# Shaping a minibinder for an anti-sigma factor antagonist

The target is an anti-sigma factor antagonist from Bacteroidota, possibly just one domain of the full protein.

Target sequence: MIFTYKSNSKDTVNVYSLRGELISKDQAAPLLEEVDTAISKNSTKILLNLSDLKYMNSSGLNVIINILTRARKAGGDLAICCVNKKINELLVITKLNSVFNVCDDEEKAVKLLSQ

The site is mostly helical, covering the target's Ser58 to Lys73 and Ile93 to Val99, with Gly75, Gly76 and Asp77 at one edge. The binder has 72 residues and meets this surface with its first two helices.

Starting binder: QSRPERWNRKLVSVVEDNVKEMTPEQAELWAELVAFSLEDFNLRKYIPRLREIVKKAPPEVRRIFEEALGKV

Predicted complex (target, then binder):
Amino acid sequence: MIFTYKSNSKDTVNVYSLRGELISKDQAAPLLEEVDTAISKNSTKILLNLSDLKYMNSSGLNVIINILTRARKAGGDLAICCVNKKINELLVITKLNSVFNVCDDEEKAVKLLSQ
Amino acid sequence: QSRPERWNRKLVSVVEDNVKEMTPEQAELWAELVAFSLEDFNLRKYIPRLREIVKKAPPEVRRIFEEALGKV
């Protein structure tokens, strides 16, 4: 399955809208590079909008963990929004819902990151 | 409490509450968070407690966490 993303900004937040299926780290290499570039320019508030992401596995969670830790190391943060039922179940079973900022929608996520 | 300290306390709490039932795949994810916190968030004061906690884990899970806690 194909994985793609689009980048945008909203206020001071870098927004990455993910699409398709995220099942390997290789799929996300361009995304991680773009996140690293943003962080190097002190753009450290990262939002992943998952509204068009149909599926992910543990490799996908590892990608999200890597983005979170890179943002946190730089003094910023990560939020994710618009998760579907399958992805929410994955977050719950792995307990990562307890450490990820998960928001219902993009507006709430941007507000949380802008605080 | 500082933001790194709140993070570290949450991390330790989740590992403590769940390590007995973790799969190796889940442990890999959480061990990566542990490794990050050791390097960047001053988790070191929790190392003795985490070593005791992970003794309760299935053998493969314990090995994964012990590697992340370091050979420190």
């Amino acid at each position: 399955m194909i994985f793609t993303y689009k980048s945008n900004s909203k206020d001071t937040v870098n927004v990455y809208s993910l699409r398709g299926e995220l099942i390997s780290k290789d799929q996300a290499a361009p995304l991680l590079e773009e996140v690293d570039t943003a962080i190097s320019k002190n753009s450290t508030k990262i939002l992943l909008n998952l509204s068009d992401l149909k599926y992910m596995n543990s490799s996908g969670l590892n990608v999200i963990i890597n983005i979170l830790t890179r943002a946190r190391k730089a003094g910023g943060d990560l939020a994710i929004c618009c998760v579907n039922k399958k992805i929410n179940e994955l977050l719950v079973i792995t307990k990562l819902n307890s450490v990820f900022n998960v928001c219902d929608d993009e507006e709430k996520a941007v507000k949380l990151l802008s605080q | 409490q500082s933001r790194p300290e709140r993070w570290n306390r949450k991390l330790v709490s989740v590992v403590e509450d769940n390590v007995k039932e973790m799969t190796p795949e889940q442990a890999e994810l959480w061990a990566e968070l542990v490794a990050f916190s050791l390097e960047d968030f001053n988790l070191r004061k929790y190392i003795p407690r985490l070593r005791e906690i992970v003794k309760k884990a299935p053998p493969e899970v314990r090995r994964i966490f012990e590697e992340a806690l370091g050979k420190v």

Every structure here is computed, and every change in binding is a prediction rather than a measurement. Each mutant carries one or more swaps in the binder and is compared with the template, meaning the best design so far.

## The middle of helix 2

Q: What does F36L, in the binder's helix 2, do to the starting design?

A: Predicted affinity rises. Phe36 lies against the target's Thr69 and Lys73, while the smaller leucine touches only Thr69. On helix 1, the binder's Lys10 trades side-chain packing with the target's Ser98 for a hydrogen bond to its backbone, and both Lys10 and Leu11 now reach the target's Val99. Removing the ring may let the binder settle better as a whole. This mutant becomes the template.

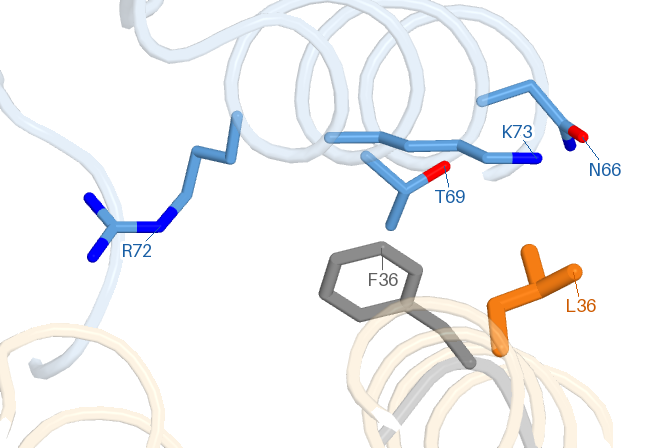
F36L is shown with the old side chain in gray, the new one in orange and the target's Asn66, Thr69, Arg72 and Lys73 in blue. Throughout, dashed lines are the polar contacts of just the one model drawn; only those that persist from model to model count as bonds in the text.

Q: How does E32N/P58S, with one swap in helix 2 and one in a binder loop, compare?

A: The modelled interaction gets stronger. Glu32 hydrogen-bonds to the target's Asn62 and Asn66, and the shorter, neutral Asn32 keeps only the bond to Asn62. The binder's position 58 has no lasting contact as either proline or serine. The contacts do not explain the gain, and neither swap can be credited alone. Both join F36L in the template.

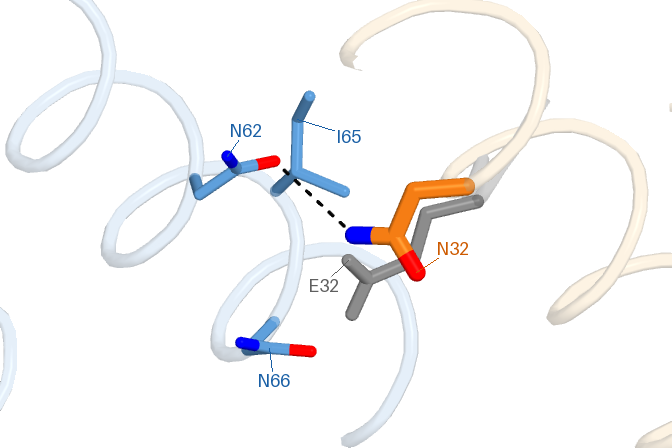
E32N is shown beside the target's Asn62, Ile65 and Asn66.

## Helix 1 and the far end of helix 2

Q: What follows from P4N/F41L, which alters both helices?

A: Predicted affinity falls. Asn4 makes a hydrogen bond to the target's Arg72, where proline had no steady contact. Leu41 keeps the phenylalanine's contacts with the target's Arg72 and Lys73 and adds Thr69. Extra contacts evidently do not guarantee a better design, and the loss cannot be pinned on either swap. The template is unchanged.

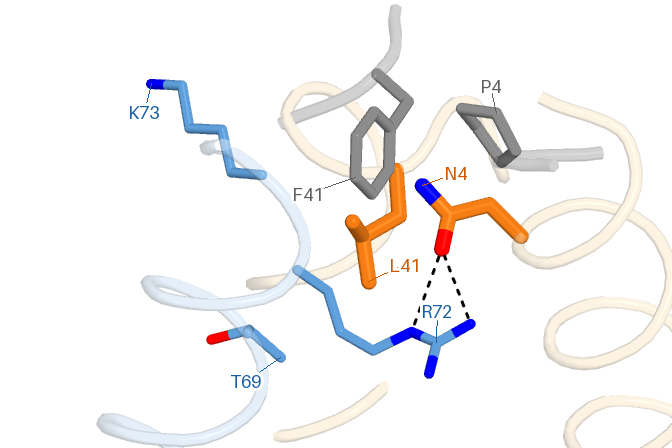
F41L and P4N are shown with the target's Thr69, Arg72 and Lys73.

Q: And if the pair is K10R/F41L?

A: This mutant is predicted to destabilize the complex. Arg10 stays against the target's Val99, as lysine does, and adds a hydrogen bond to the backbone of Ser98. This time Leu41 loses touch with the target. The binder's Asp40 also lets go of the target's Lys73, which forms a salt bridge with the binder's Glu39 instead. A looser end of helix 2 could be the cause, though the swaps are not separated.

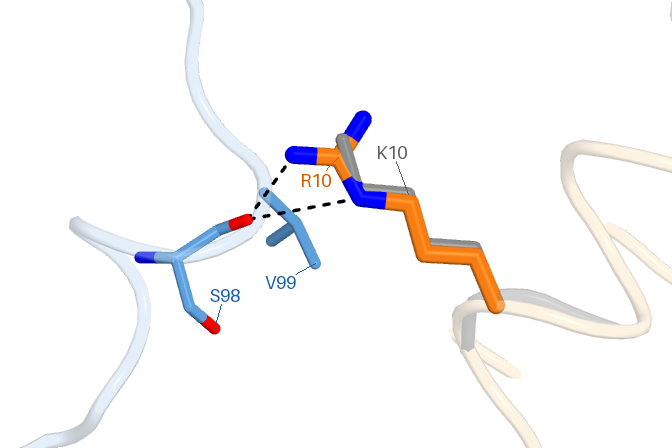
K10R is shown next to the target's Ser98 and Val99.

Q: What happens when N18D puts a negative charge on helix 1?

A: The modelled interaction gets weaker. Asp18 touches the target's Lys95, as asparagine does, and now forms a salt bridge with it. Meanwhile, the bridge between the binder's Asp40 and the target's Lys73 disappears. Surface salt bridges often gain little, because both charges must shed water, so the new one may not repay the loss.

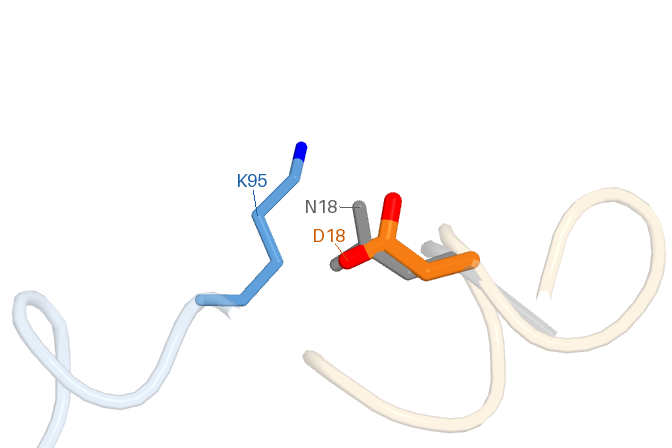
N18D is shown with the target's Lys95.

## The body of the binder and its aromatic side chains

Q: What is the effect of S37A, which removes a hydroxyl from helix 2?

A: Predicted affinity falls sharply. Neither residue has a steady contact with the target, so the effect looks indirect. The binder's Trp7 and Lys10 come away from the target's Val99, Lys10 shifts toward Ser98, and the binder's Arg3 loses its hydrogen bond to the target's Gly75 backbone. Ser37 may help hold helix 1 in position.

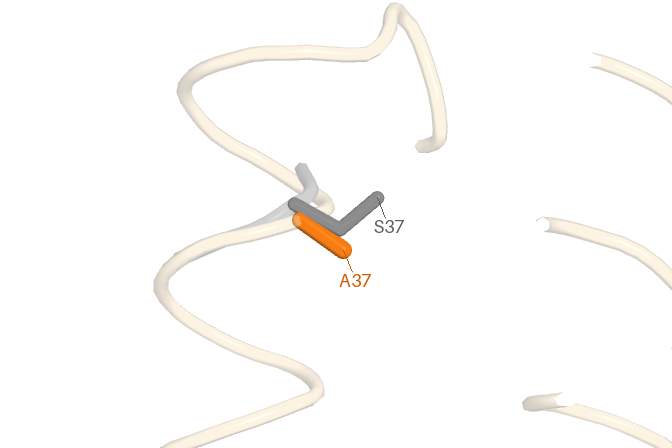
S37A is shown with no target residue near enough to be drawn.

Q: How does the binder fare with L36Y in the middle of helix 2?

A: The swap is predicted to destabilize the complex. Tyr36 keeps leucine's contact with the target's Thr69, and it also leans on Asn66 and hydrogen-bonds to it. Even so, leucine does better here than either tyrosine or phenylalanine, which suggests that an aromatic ring fits this spot less well.

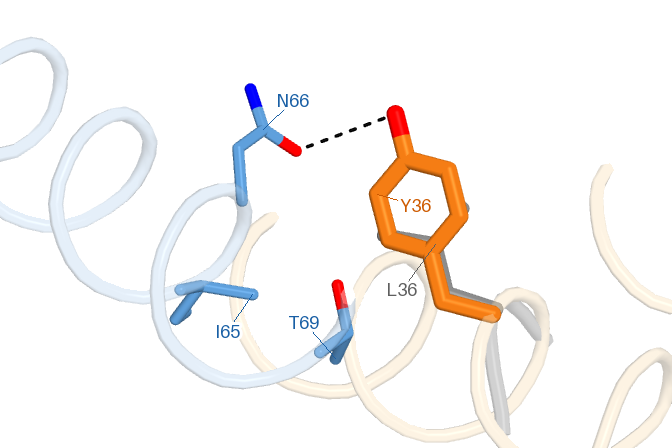
L36Y is shown with the target's Ile65, Asn66 and Thr69.

Q: What comes of W7F/F65L, which shrinks side chains in the binder's helices 1 and 4?

A: The modelled interaction gets much weaker. Phe7 meets the same target residues as tryptophan: Leu68, Arg72 and Val99. The binder's position 65 has no steady target contact before or after. However, the binder's Arg3 exchanges its hydrogen bonds to the target's Gly75 and Gly76 for a backbone bond to Arg72, and the binder's Lys10 leaves Val99. The smaller ring might seat helix 1 differently, or F65L might disturb the binder's own packing.

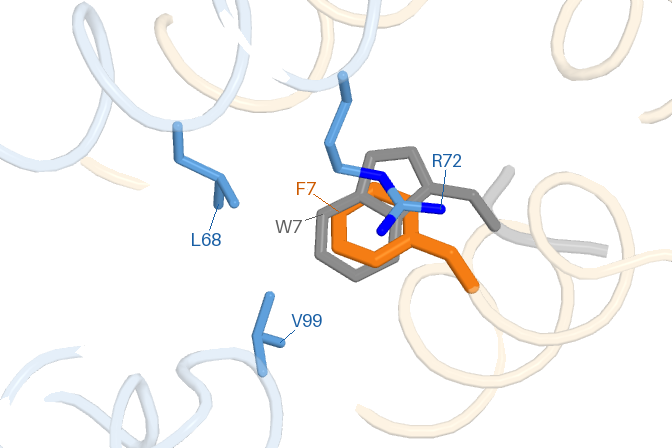
W7F is shown against the target's Leu68, Arg72 and Val99.

## The first turns of helix 2

Q: What does L29R do in this stretch of the binder?

A: Predicted affinity drops steeply. Leu29 nestles among the target's Ser58, Leu61, Ile65 and Thr94. With arginine, the prediction finds no reliable placement, so no new contacts can be described. A long, charged side chain is probably hard to bury in this largely nonpolar hollow.

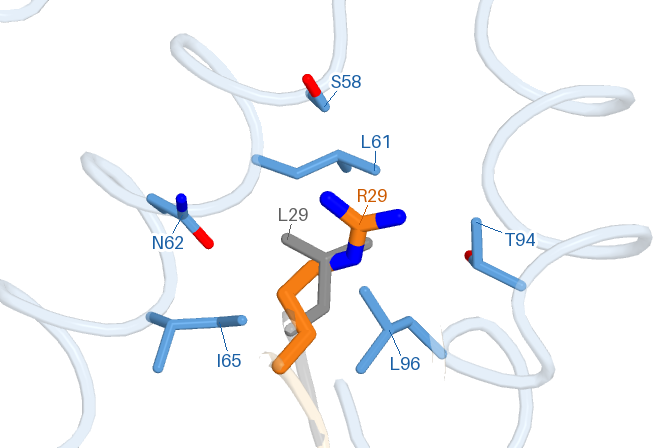
L29R is shown among the target's Ser58, Leu61, Asn62, Ile65, Thr94 and Leu96.

Q: One turn earlier, what is the result of E25P?

A: The modelled interaction weakens. Glu25 rests against the target's Ser58 and hydrogen-bonds to it, whereas proline makes no lasting contact. Losing that polar link is a plausible cause.

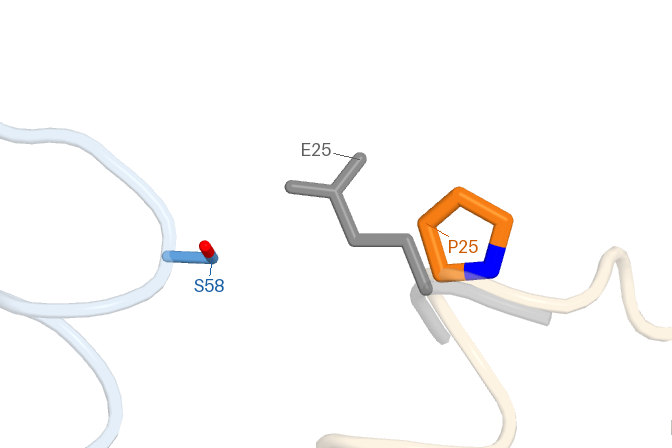
E25P is shown near the target's Ser58.

Q: What about E25L at the same position?

A: Predicted affinity falls here too. Leucine still touches the target's Ser58, but its side chain cannot form a hydrogen bond. The binder's Lys10 also slips off the target's Val99. Since proline and leucine both give up the bond to Ser58, touching this serine seems insufficient without a polar partner for it.

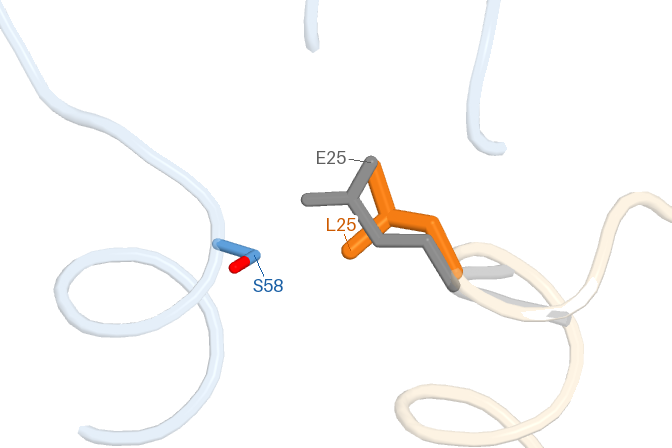
E25L is shown near the target's Ser58.

Q: How does the complex respond to W30S, also in helix 2?

A: The swap is predicted to destabilize it greatly. Trp30 covers the target's Lys95, Leu96 and Val99 and hydrogen-bonds to the backbone of Thr94. Serine keeps none of this. The binder appears to shift: its Val14 reaches the target's Val99, its Phe41 reaches Thr69, and its Arg3 parts from Gly75 and Gly76. Tryptophan probably anchors the interface by combining a broad nonpolar face with a hydrogen-bond donor.

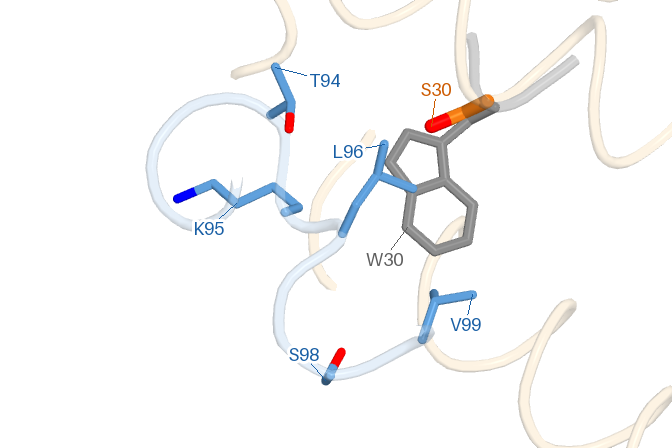
W30S is shown with the target's Thr94, Lys95, Leu96, Ser98 and Val99.

## The opening of helix 1

Q: What does R3Y, near the binder's N-terminus, bring?

A: Predicted affinity falls a long way. Although Arg3 sits close to the like-charged Arg72 of the target, it hydrogen-bonds to the backbone of Gly75 and Gly76 and forms a salt bridge with Asp77. Tyrosine replaces all this with packing and a hydrogen bond at Arg72, and the binder's Phe41 loses the target's Lys73. Arginine's polar network seems worth more than relief from the charge repulsion.

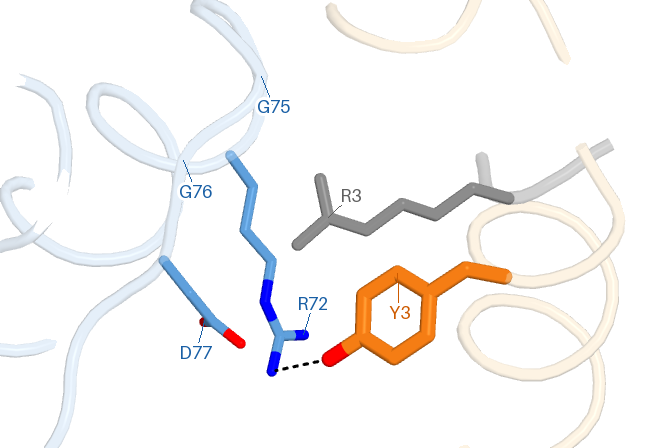
R3Y is shown with the target's Arg72, Gly75, Gly76 and Asp77.

Q: How do the helix 1 swaps P4N/K10R behave together?

A: The modelled interaction gets weaker. Asn4, like proline, has no steady contact here, and Arg10 simply keeps lysine's contact with the target's Val99. The binder's Leu11 loses Val99, while its Phe41 gains the target's Thr69. Every pairing of P4N, K10R and F41L thus lowers predicted affinity, but none of these swaps is tested alone.

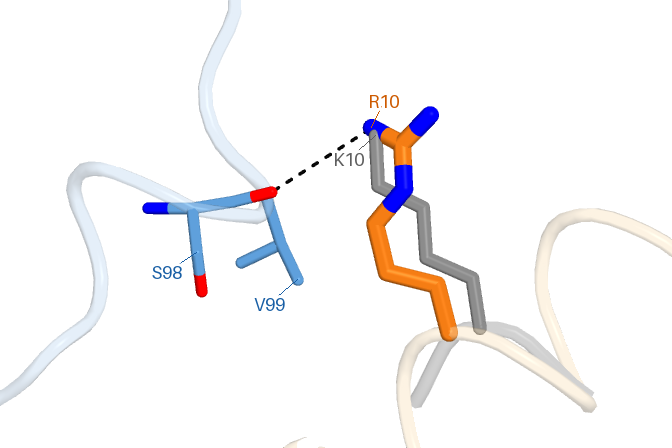
K10R is shown beside the target's Ser98 and Val99.

## Across the binding face

Q: What happens with L29F, which keeps this helix 2 position nonpolar?

A: It is predicted to destabilize the complex severely. As with arginine, no dependable arrangement emerges to replace leucine's fit against the target's Ser58, Leu61, Ile65 and Thr94. Both replacements are larger than leucine, so size and shape probably matter here along with nonpolar character.

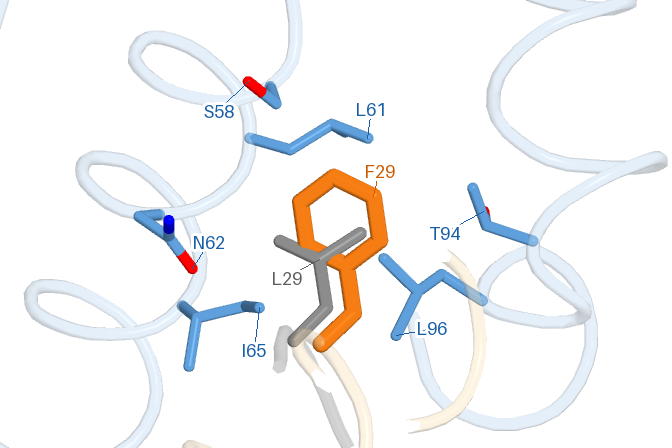
L29F is shown among the target's Ser58, Leu61, Asn62, Ile65, Thr94 and Leu96.

Q: What does D40N do by removing a charge from helix 2?

A: Predicted affinity stays about the same. Asn40 still lies against the target's Lys73 but lacks aspartate's salt bridge. That bridge therefore seems to add little, which also makes its loss a doubtful explanation for the N18D result. The template keeps Asp40.

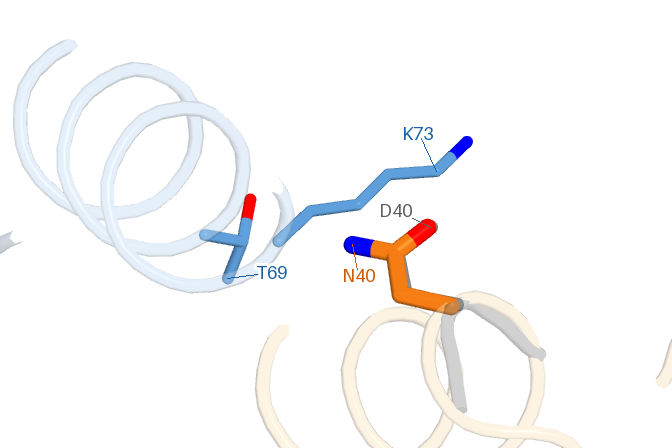
D40N is shown with the target's Thr69 and Lys73.

Q: What is the effect of Q26H, early in helix 2?

A: The modelled interaction is essentially unchanged. Gln26 hydrogen-bonds to the backbone of the target's Ile93 and touches Thr94. Histidine gives up the bond but lies against both residues, perhaps an even trade. The template keeps Gln26.

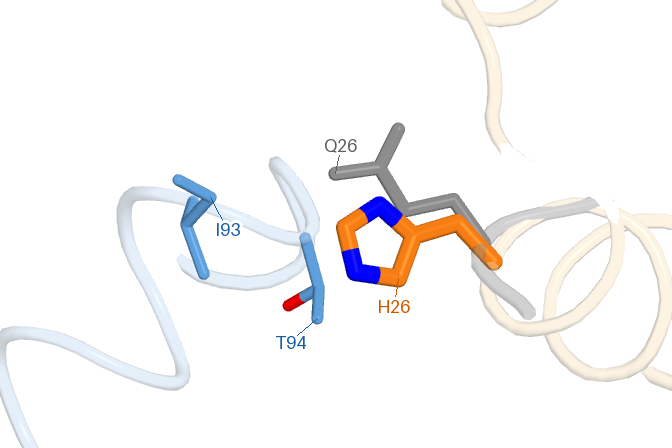
Q26H is shown with the target's Ile93 and Thr94.

Q: How does R3L/L36Y, with a swap on each helix, turn out?

A: Predicted affinity falls sharply. Leu3 keeps none of arginine's links to the target's Gly75, Gly76 and Asp77. Tyr36 hydrogen-bonds to the target's Asn66 and touches Ile65 as well as Thr69. L36Y alone costs less, so the further loss probably comes from removing Arg3, in agreement with R3Y.

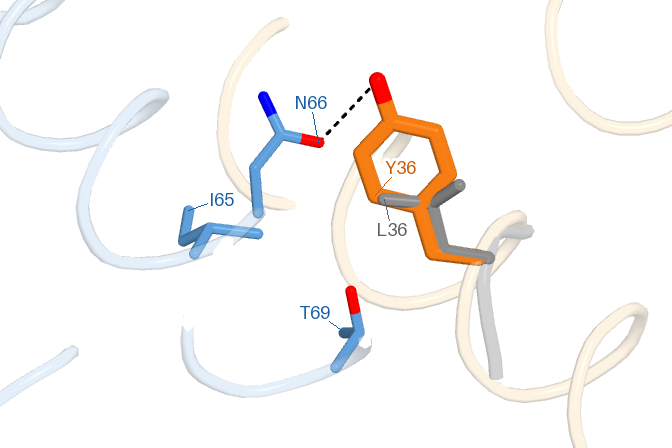
L36Y is shown against the target's Ile65, Asn66 and Thr69.

Q: What results from L11M, an exchange of nonpolar side chains in helix 1?

A: The modelled interaction becomes far weaker. Leu11 touches the target's Val99, while methionine holds no steady contact. The branched leucine may fit better than a flexible, straight chain, although this lost contact hardly explains so large an effect.

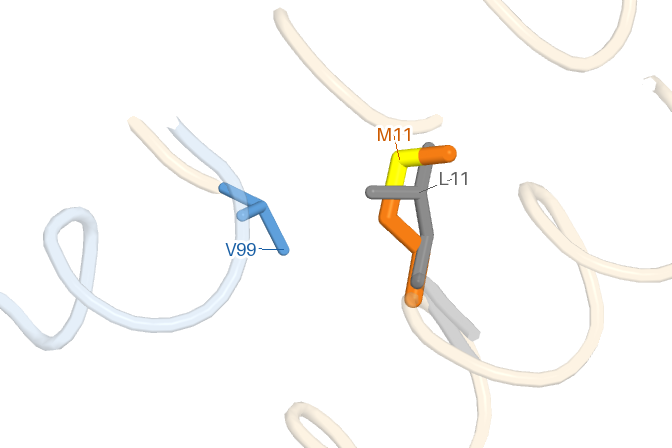
L11M is shown near the target's Val99.

## The whole interface

The best design carries E32N/F36L/P58S. Its predicted affinity is far above that of the starting design, and its interface is modelled with confidence.

Final binder: QSRPERWNRKLVSVVEDNVKEMTPEQAELWANLVALSLEDFNLRKYIPRLREIVKKASPEVRRIFEEALGKV

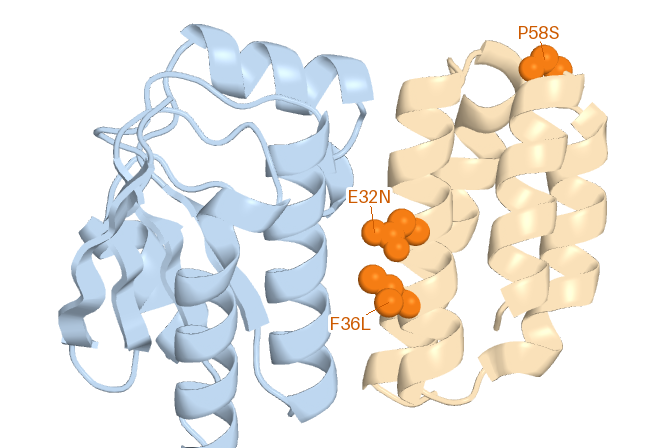
The final complex is shown with the target in pale blue, the binder in pale orange and the side chains that differ from the start as orange spheres.

The predictions favor a closely fitted nonpolar center. The binder's Leu29 fills the hollow by the target's Leu61 and Ile65, and its Trp30 covers Lys95, Leu96 and Val99 while bonding to the Thr94 backbone. Leucine is also preferred at binder position 11, against the target's Val99, and at 36, against Thr69. The binder's Trp7 and Phe41 are sensible to keep, though they are only changed alongside other swaps.

At the edges, the predictions favor arginine at binder position 3, for the target's Gly75, Gly76 and Asp77, and a hydrogen-bonding residue such as glutamate at 25, for the target's Ser58. The binder's Asn32 and Ser58 are supported only as a pair, and its Ser37 matters without steadily touching the target. There is some freedom in the binder at 26, which accepts histidine, and at 40, which accepts asparagine.

The predictions disfavor larger side chains at binder position 29, rings at 36, a small residue at 30, aspartate at 18 and the loss of Arg3. A new hydrogen bond or salt bridge is not in itself a sign of stronger predicted binding to this target.